# A minibinder against Bordetella pertussis BP0148

The starting design was an 80-residue minibinder that rested its first helix and a small β-sheet against the UPF0065 protein BP0148 from Bordetella pertussis.

Target sequence: DTFPSRPIRLIVPFGPGGITDLIARQAALGMAEKLGQPVIIENKPSAGHIVAMQTVAQATPDGYTILLGSNTGFTVAPHMYKNLPFRIDTLQPIAPINTAPTVLLARPDFPANNLTELIQYIKDNPGKLNYGSFGIGTSAHLGMEIMKSDLGLNIMHIPYRGDAQGLLALKAKEVDIAYITLFSAQARIRAGEFKALGVLQNDRLTAFPDIQTTVEVGSKNSGMPVWIAFFAPPGTPDAVMRKLESATRSASTAPAFVEFLHNNGVEPWNPSNQDLMRFIQDQLNRSGPIIQEIGLQPQ

Starting binder sequence: DEFDEFENFGFDFLRNIIKRIKKEGNPKDIKMYYAKKKGKSGKEYIVIEFGKYAYAIPVSLIPPDLLKELMEVIKEMKKK

Structure prediction before any mutation:
Amino acid sequence: DTFPSRPIRLIVPFGPGGITDLIARQAALGMAEKLGQPVIIENKPSAGHIVAMQTVAQATPDGYTILLGSNTGFTVAPHMYKNLPFRIDTLQPIAPINTAPTVLLARPDFPANNLTELIQYIKDNPGKLNYGSFGIGTSAHLGMEIMKSDLGLNIMHIPYRGDAQGLLALKAKEVDIAYITLFSAQARIRAGEFKALGVLQNDRLTAFPDIQTTVEVGSKNSGMPVWIAFFAPPGTPDAVMRKLESATRSASTAPAFVEFLHNNGVEPWNPSNQDLMRFIQDQLNRSGPIIQEIGLQPQ
Amino acid sequence: DEFDEFENFGFDFLRNIIKRIKKEGNPKDIKMYYAKKKGKSGKEYIVIEFGKYAYAIPVSLIPPDLLKELMEVIKEMKKK
């Protein structure tokens, strides 16, 4: 067994130049150092991450084609499309990489300063407020809709193209609050341009420990993080999987990599592969009912 | 842009809504209409309501061909 004896392809369902692409490239460098072969990024963005997922699901299971997977393809796409051209439960986890926290921002003059106050303010002003997200079917959208359902909140969703448009909309008062990744938000929070009301996850942020989570204020199922992990095709041999996991975890836990993540508002994430797959199944199960309830399921 | 995931599902959602309205002939649980905010910006939205849930999708995010189809469906819904 001489794996790897040639370069490995890492299929990434995001466009080049964004934070996920940069994380993939940093992880790939660390993996290559351990494996003795390059790990080469191939960007294959598509709706629902379907092209990237299909490419790897159908690849030769020899370890030379692997996937950067995320919540989009693993927990949301199965509910949004009738006929996926692959089975997500057959992709084999190599290792988790990171989460990308989502924070809820408001302008400094907004009357609420945390989630507790926001919840009461929305209840006092039913149907009068708007929230922005970085897109329909994203973790921000689904997590907020779960929170609305859990807590009986009446607030209108305005989806945007991404963080930049969401921030512009917040500044222009097009929305009252907006879900923005910590990557885009952290400098603005520190500068006082916006205040952070909450974070859409189970545990508080290391970098901003005073921000309440949506889970701790009573919406236990609303934790819908953006997450990244690497996967291999079905049937990849155990010996190959162990080498891939060892190299990936070596890269993802290296001090320079962890510092890179923290500097970019992204959190290291190191569950066991068993805990990772349990988490994915839980997130998949949480997503289905809310997707159906808000009318996103396929016709 | 630094983080851009919204295009993954938004277009398919709109296409699914169109398909459902055409198949069911103006379903009672869906309201869809064009709205324009008054004021300096004049922002335009396609508003979609599912019972207690609602979306105000900025027209600027919608590809022109899909917007044309949405507007045609909205006109047909008003005739009935």

The binder's helix placed F9 in a largely hydrophobic pocket, while its third strand paired with the backbone of target H157. All structures and binding effects described here were computed, and confirming them would take experiments.

Each trial was compared with the baseline, the best design up to that point. Residues belong to the binder unless labelled as the target's.

## The first helix and the adjoining sheet

Trial 1 was E5L+F50Y. E5 had hydrogen-bonded to target T72 and touched target T138, and F50 had rested on target G295. Computed binding went down. L5 lay against target F14 and F134, while Y50 spread over target E293 to G295 and hydrogen-bonded to target Q297. Losing the glutamate's bond may have outweighed these gains, but either mutation could have been responsible.

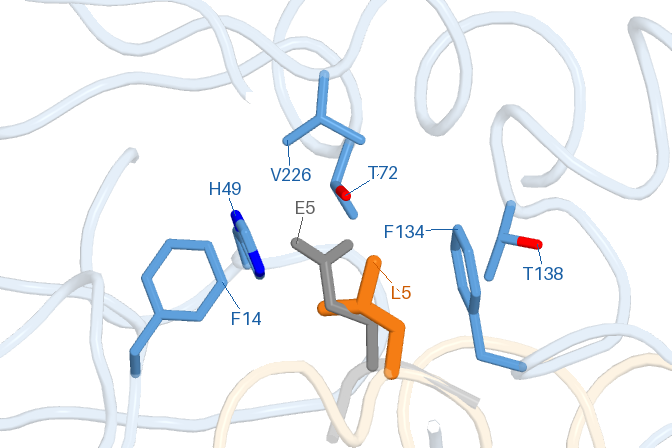
E5L near target F14, T72 and F134, with the old side chain gray, the new one orange and target residues blue. Only one of the repeated predictions is pictured each time, with dashes for its possible hydrogen bonds; the text counts only contacts that most of the models share.

Trial 2, F6H+F50I, changed the contact with target G295 again, along with F6, which had shared a backbone hydrogen bond with target F134 and touched target G135, Y160 and R161. Computed binding held about level. I50 kept its contact, but H6 sat beside target P45. The contacts did not explain why this relocation cost so little.

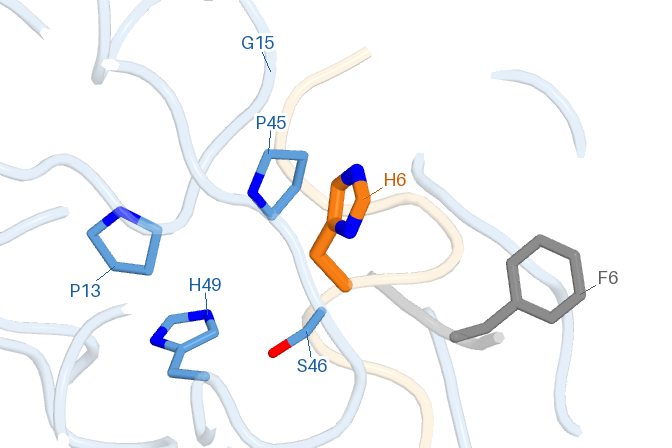
F6H near target P45, S46 and H49, with the old binder overlaid on the new pose.

Trial 3, F6Q+P58Y, replaced the ring beside target Y160 and R161 and the proline on target I158. The modelled interaction got weaker. The binder could not be placed reliably, so the cause remained uncertain.

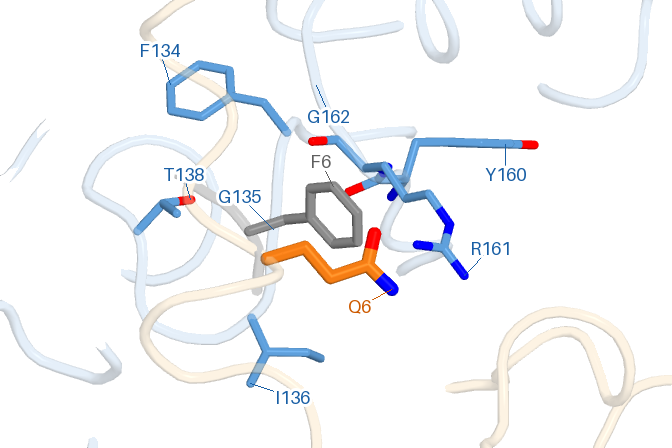
F6Q with target F134, Y160 and R161.

Trial 4 made F9M in the pocket where the ring had met target G48, T72, V76, A77, M80, Y81 and G137. Computed binding went down. Methionine no longer reached target A77 or G137, suggesting that a broad, rigid ring filled the space better than a flexible chain.

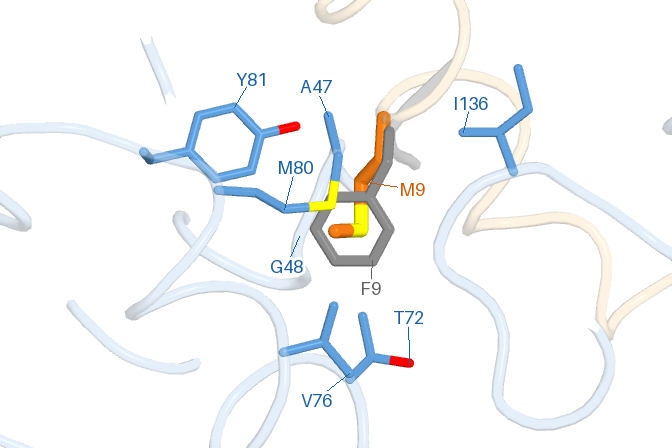
F9M among target T72, V76, M80 and Y81.

Trial 5 tested F6L alone, where phenylalanine had lain against target G135, Y160 and R161. The modelled interaction weakened. Leucine only grazed the site and lacked the backbone bond to target F134. A flat ring probably fitted these target loops better than a branched side chain.

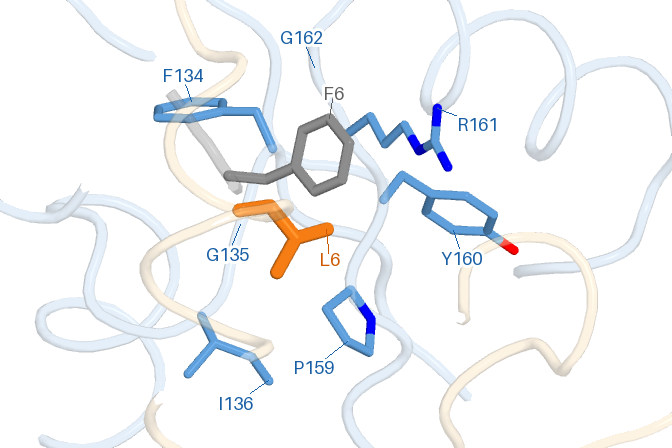
F6L beside target F134, G135 and R161.

Trial 6, N16W+F50Y, altered residues that had touched target P298 and G295, respectively. Computed binding went down sharply, and no dependable pose emerged. Tryptophan may have crowded the target's C-terminal tail, although F50Y, also present in trial 1, could have contributed.

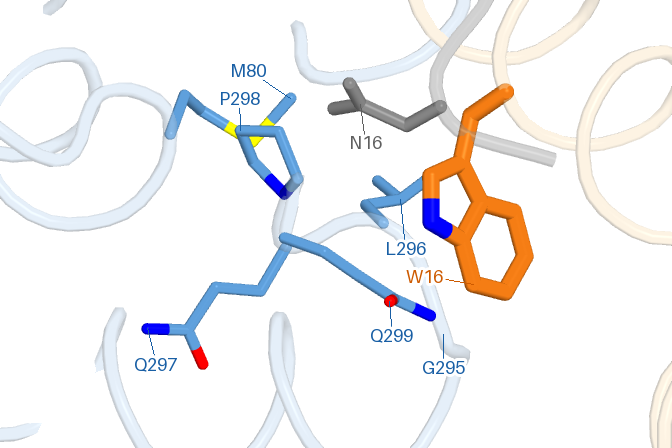
N16W with target Q297, P298 and Q299.

## The sheet's polar contacts and the start of the helix

Trial 7 introduced Y53H on the third strand, where tyrosine had hydrogen-bonded to target E293 and leaned on target E293 and I294. Computed binding went up, and this design became the baseline. Histidine kept those contacts and added a hydrogen bond to target E145. With a nitrogen on each side of its ring, it appeared well suited to bridging the glutamates.

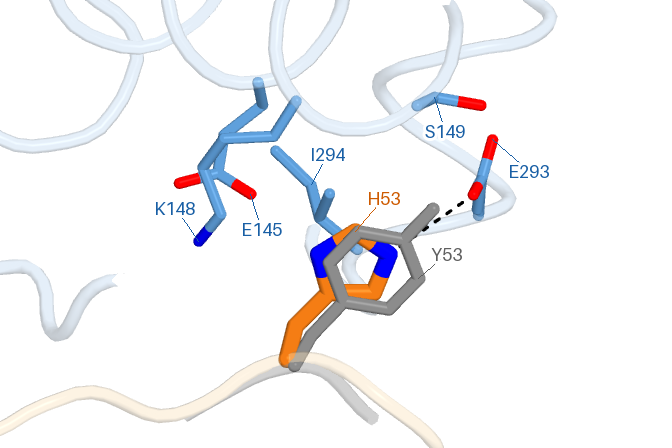
Y53H with target E145, E293 and I294.

Trial 8 was E5R+F50V. In the new baseline, E5 had only brushed target F14, and F50 had covered target I294 and G295. The modelled interaction got stronger, and both mutations were carried forward. V50 made the same contacts with less bulk, while R5 lay loosely near target F134 and R161. Elsewhere, F3 gained contact with target A100 and T181, and D4 hydrogen-bonded to target T72. The benefit may have come from this resettling of the N-terminus, though neither mutation was tested alone.

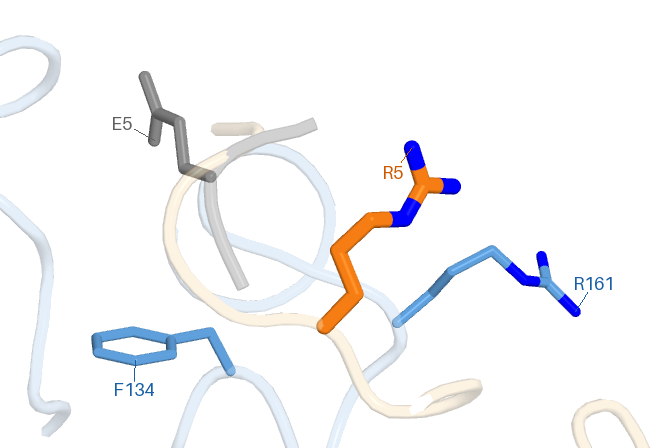
E5R near target F134 and R161, with the old binder overlaid on the new pose.

Trial 9 combined N8H+K43E. N8 had touched target T72 and shared a backbone hydrogen bond with target G48, while K43, in a loop, had formed a salt bridge with target E174. The modelled interaction got much weaker. H8 made only glancing contacts, E43 faced the like charge of target E174, and F6 lost its backbone bonds to the target. Turning attraction into repulsion was a plausible cause, but its effect could not be separated from that of N8H.

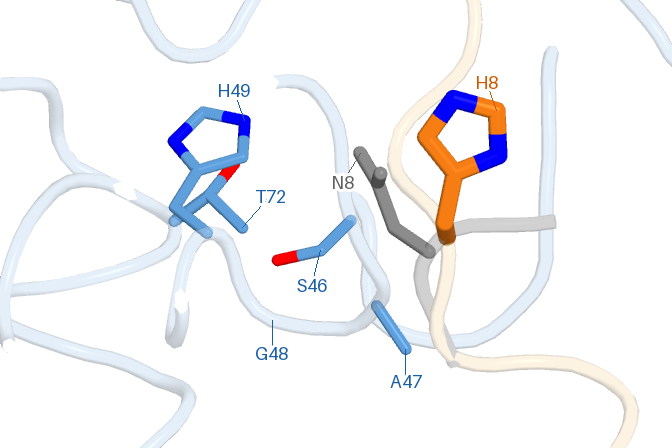
N8H beside target S46, G48 and T72.

## The third strand and its helix neighbours

Trial 10 was A54P+L61Y. A54 had touched target M156 and paired with the backbone of target H157, and L61, just past the strand, had rested on target Y160 and R161. Computed binding went up, and both mutations joined the baseline. The new residues kept the same partners, and N16 gained a hydrogen bond to the backbone of target Q297. Proline may have stiffened the strand, or tyrosine may have offered a broader face to its aromatic and arginine neighbours.

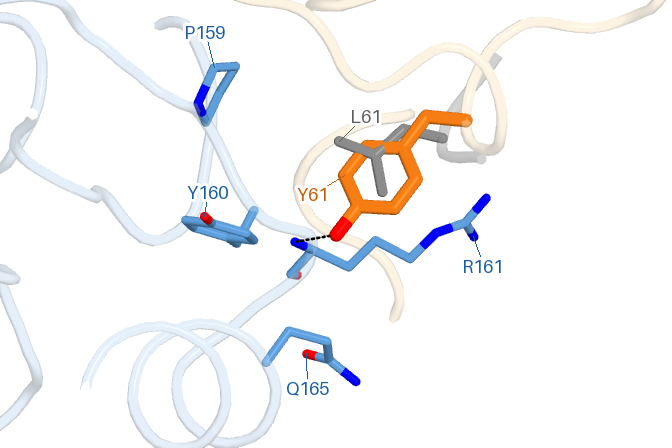
L61Y with target P159, Y160 and R161.

Trial 11 made Y55T+A56L. Y55 had contacted target I136, H141 and H157 and hydrogen-bonded to the backbone of target I294, while A56 had touched target M156 and paired with target H157. Computed binding was essentially unchanged, and neither mutation was kept. T55 touched target H157 and P159, L56 additionally reached target I158, and I57 picked up target I136. The added packing may have offset the loss of the tyrosine.

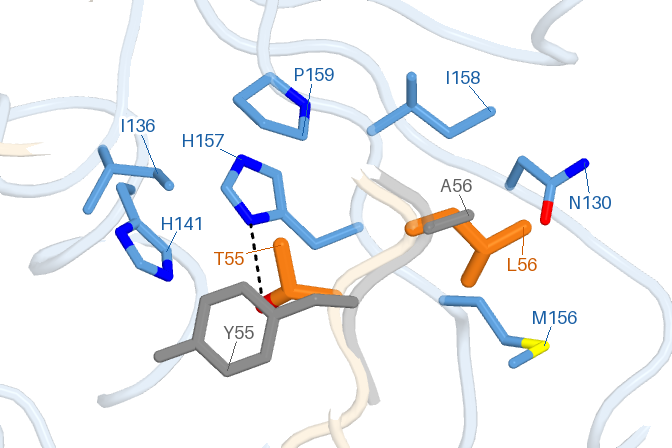
Y55T+A56L with target H141, M156, H157 and I158.

Trial 12, F13M, replaced a helix residue that had lain against target I136, G295 and L296. The modelled interaction stayed about as strong, and F13 remained. Methionine still reached target I136 and L296, so hydrophobic contact seemed to matter more here than a ring.

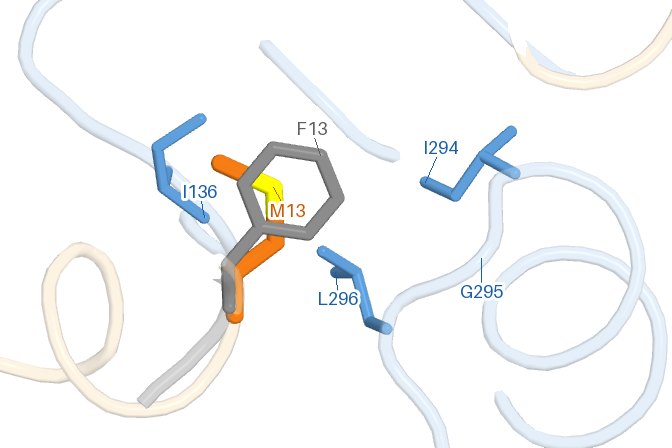
F13M near target I136, G295 and L296.

Trial 13, R5D, reversed the charge of a residue that had skimmed target F134, G135 and R161. Computed binding hardly moved, and R5 stayed. Aspartate was just as loosely engaged, which suggested that positive charge here had not driven the gain in trial 8.

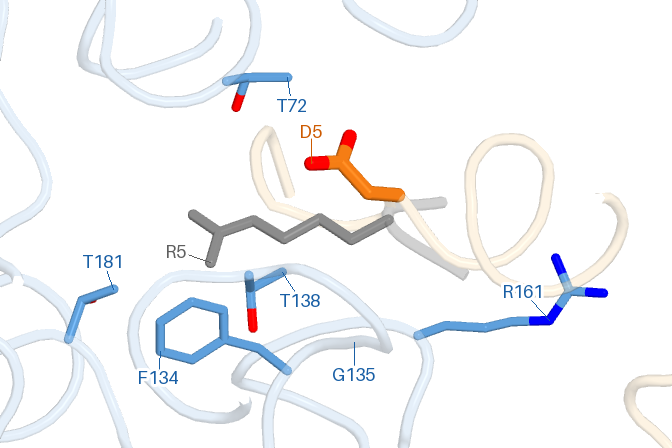
R5D near target F134, T138 and R161.

Trial 14 made I57T, where isoleucine had packed against target P159. Computed binding went down steeply. Threonine scarcely reached that proline, F6 and F9 lost contact with target I136, and F13 lost target G295. Isoleucine probably supported a hydrophobic cluster joining strand and helix, which a smaller, polar residue could not hold together.

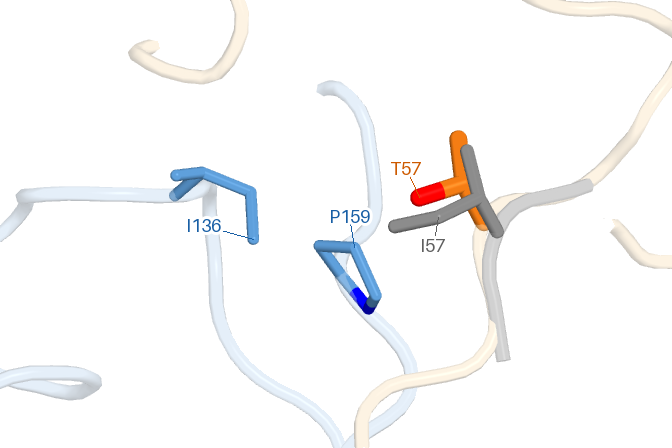
I57T with target I136 and P159.

## The two ends of the first helix

Trial 15 was F6W+R20Q. F6 by then sat against target I136, P159 and R161, and R20 against target Q299. The modelled interaction was little changed, so the baseline stood. W6 kept the same partners, and Q20 added a hydrogen bond to target Q299. The larger ring seemed to be tolerated, and a bond at the target's chain end may have offered little over bonding to water.

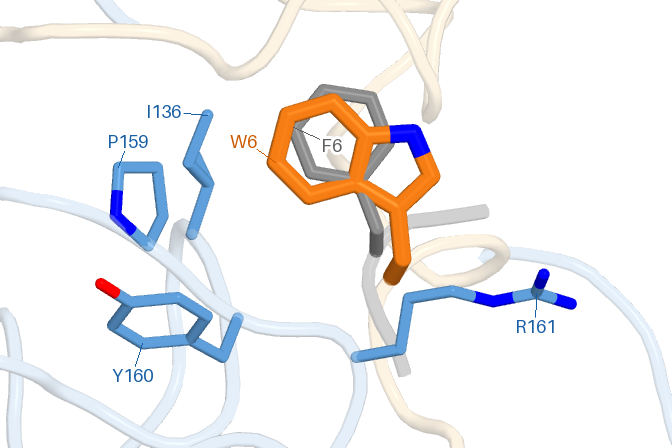
F6W with target I136, P159 and R161.

Trial 16, D4Q, changed a residue in only faint contact with target R161. Computed binding stayed about level, and D4 was retained. Q4 touched target F134 and T138 and hydrogen-bonded to the backbone of target S139, but N16 lost its bond to target Q297. These changes may have cancelled out.

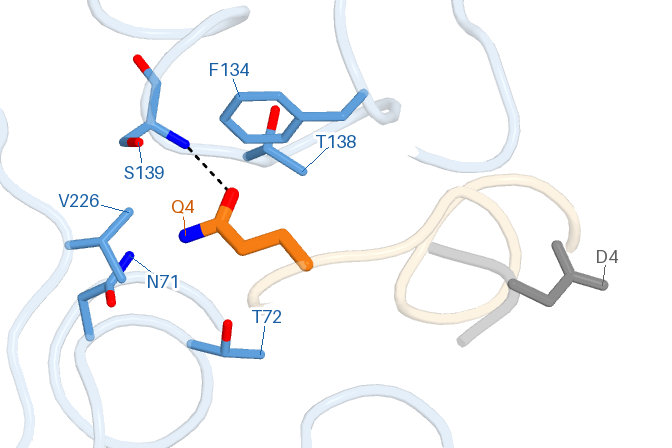
D4Q near target F134, T138 and S139, with the old binder overlaid on the new pose.

Trial 17 paired N8E+A56L. N8 had hydrogen-bonded to the backbone of target G48, and A56 had met target M156 and H157. The modelled interaction got weaker. E8 added hydrogen bonds to target H49 and T72, and L56 again reached target I158, while N16 lost its bond to target Q297. Partly burying a charge may have cost more than the new bonds returned, though neither mutation was isolated.

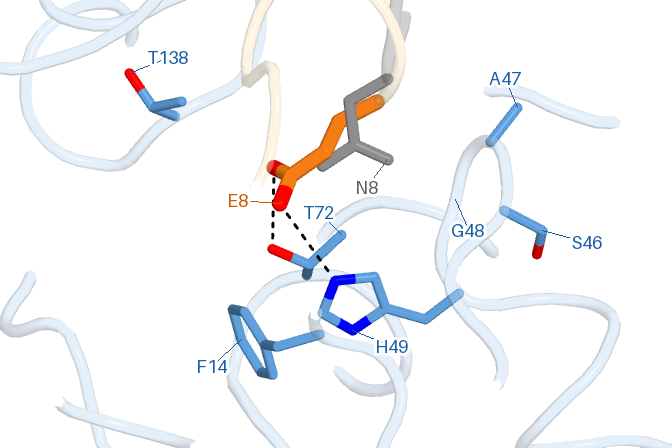
N8E with target G48, H49 and T72.

## The whole interface

The best design came from trial 10 and carried E5R+F50V+Y53H+A54P+L61Y. Its computed binding was far stronger than that of the starting design, and its interface was predicted with confidence.

Final binder sequence: DEFDRFENFGFDFLRNIIKRIKKEGNPKDIKMYYAKKKGKSGKEYIVIEVGKHPYAIPVSYIPPDLLKELMEVIKEMKKK

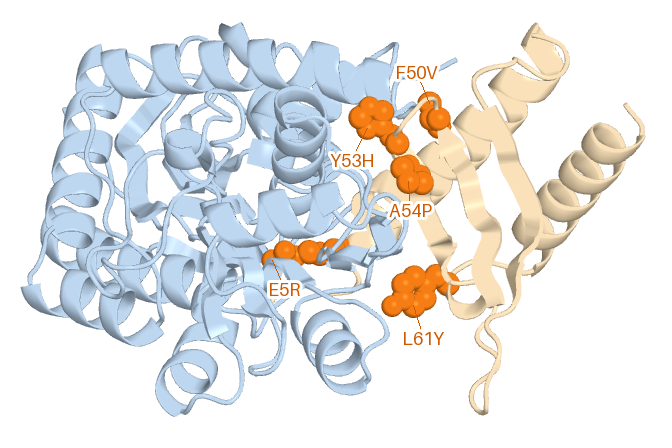
The final complex, with the target pale blue, the binder pale orange and side chains that differ from the start shown as orange spheres.

The predictions favored a hydrophobic centre, with phenylalanine at binder position 9 filling the pocket around target V76, M80 and Y81, and isoleucine at 57 against target P159. Nearby, they preferred an aromatic ring at 6 and accepted phenylalanine or methionine at 13. Along the sheet, they favored histidine at 53 between target E145 and E293, with the backbone pairing to target H157 preserved. P54 with Y61, and R5 with V50, raised computed binding as pairs, while positions 4 and 5 tolerated other polar residues.

The predictions disfavored methionine at 9, leucine at 6 and especially a small polar residue at 57. On the less certain evidence of paired mutations, they also favored keeping asparagine at 8 and 16, avoiding tyrosine at 50, and placing lysine rather than an acid at 43, opposite target E174.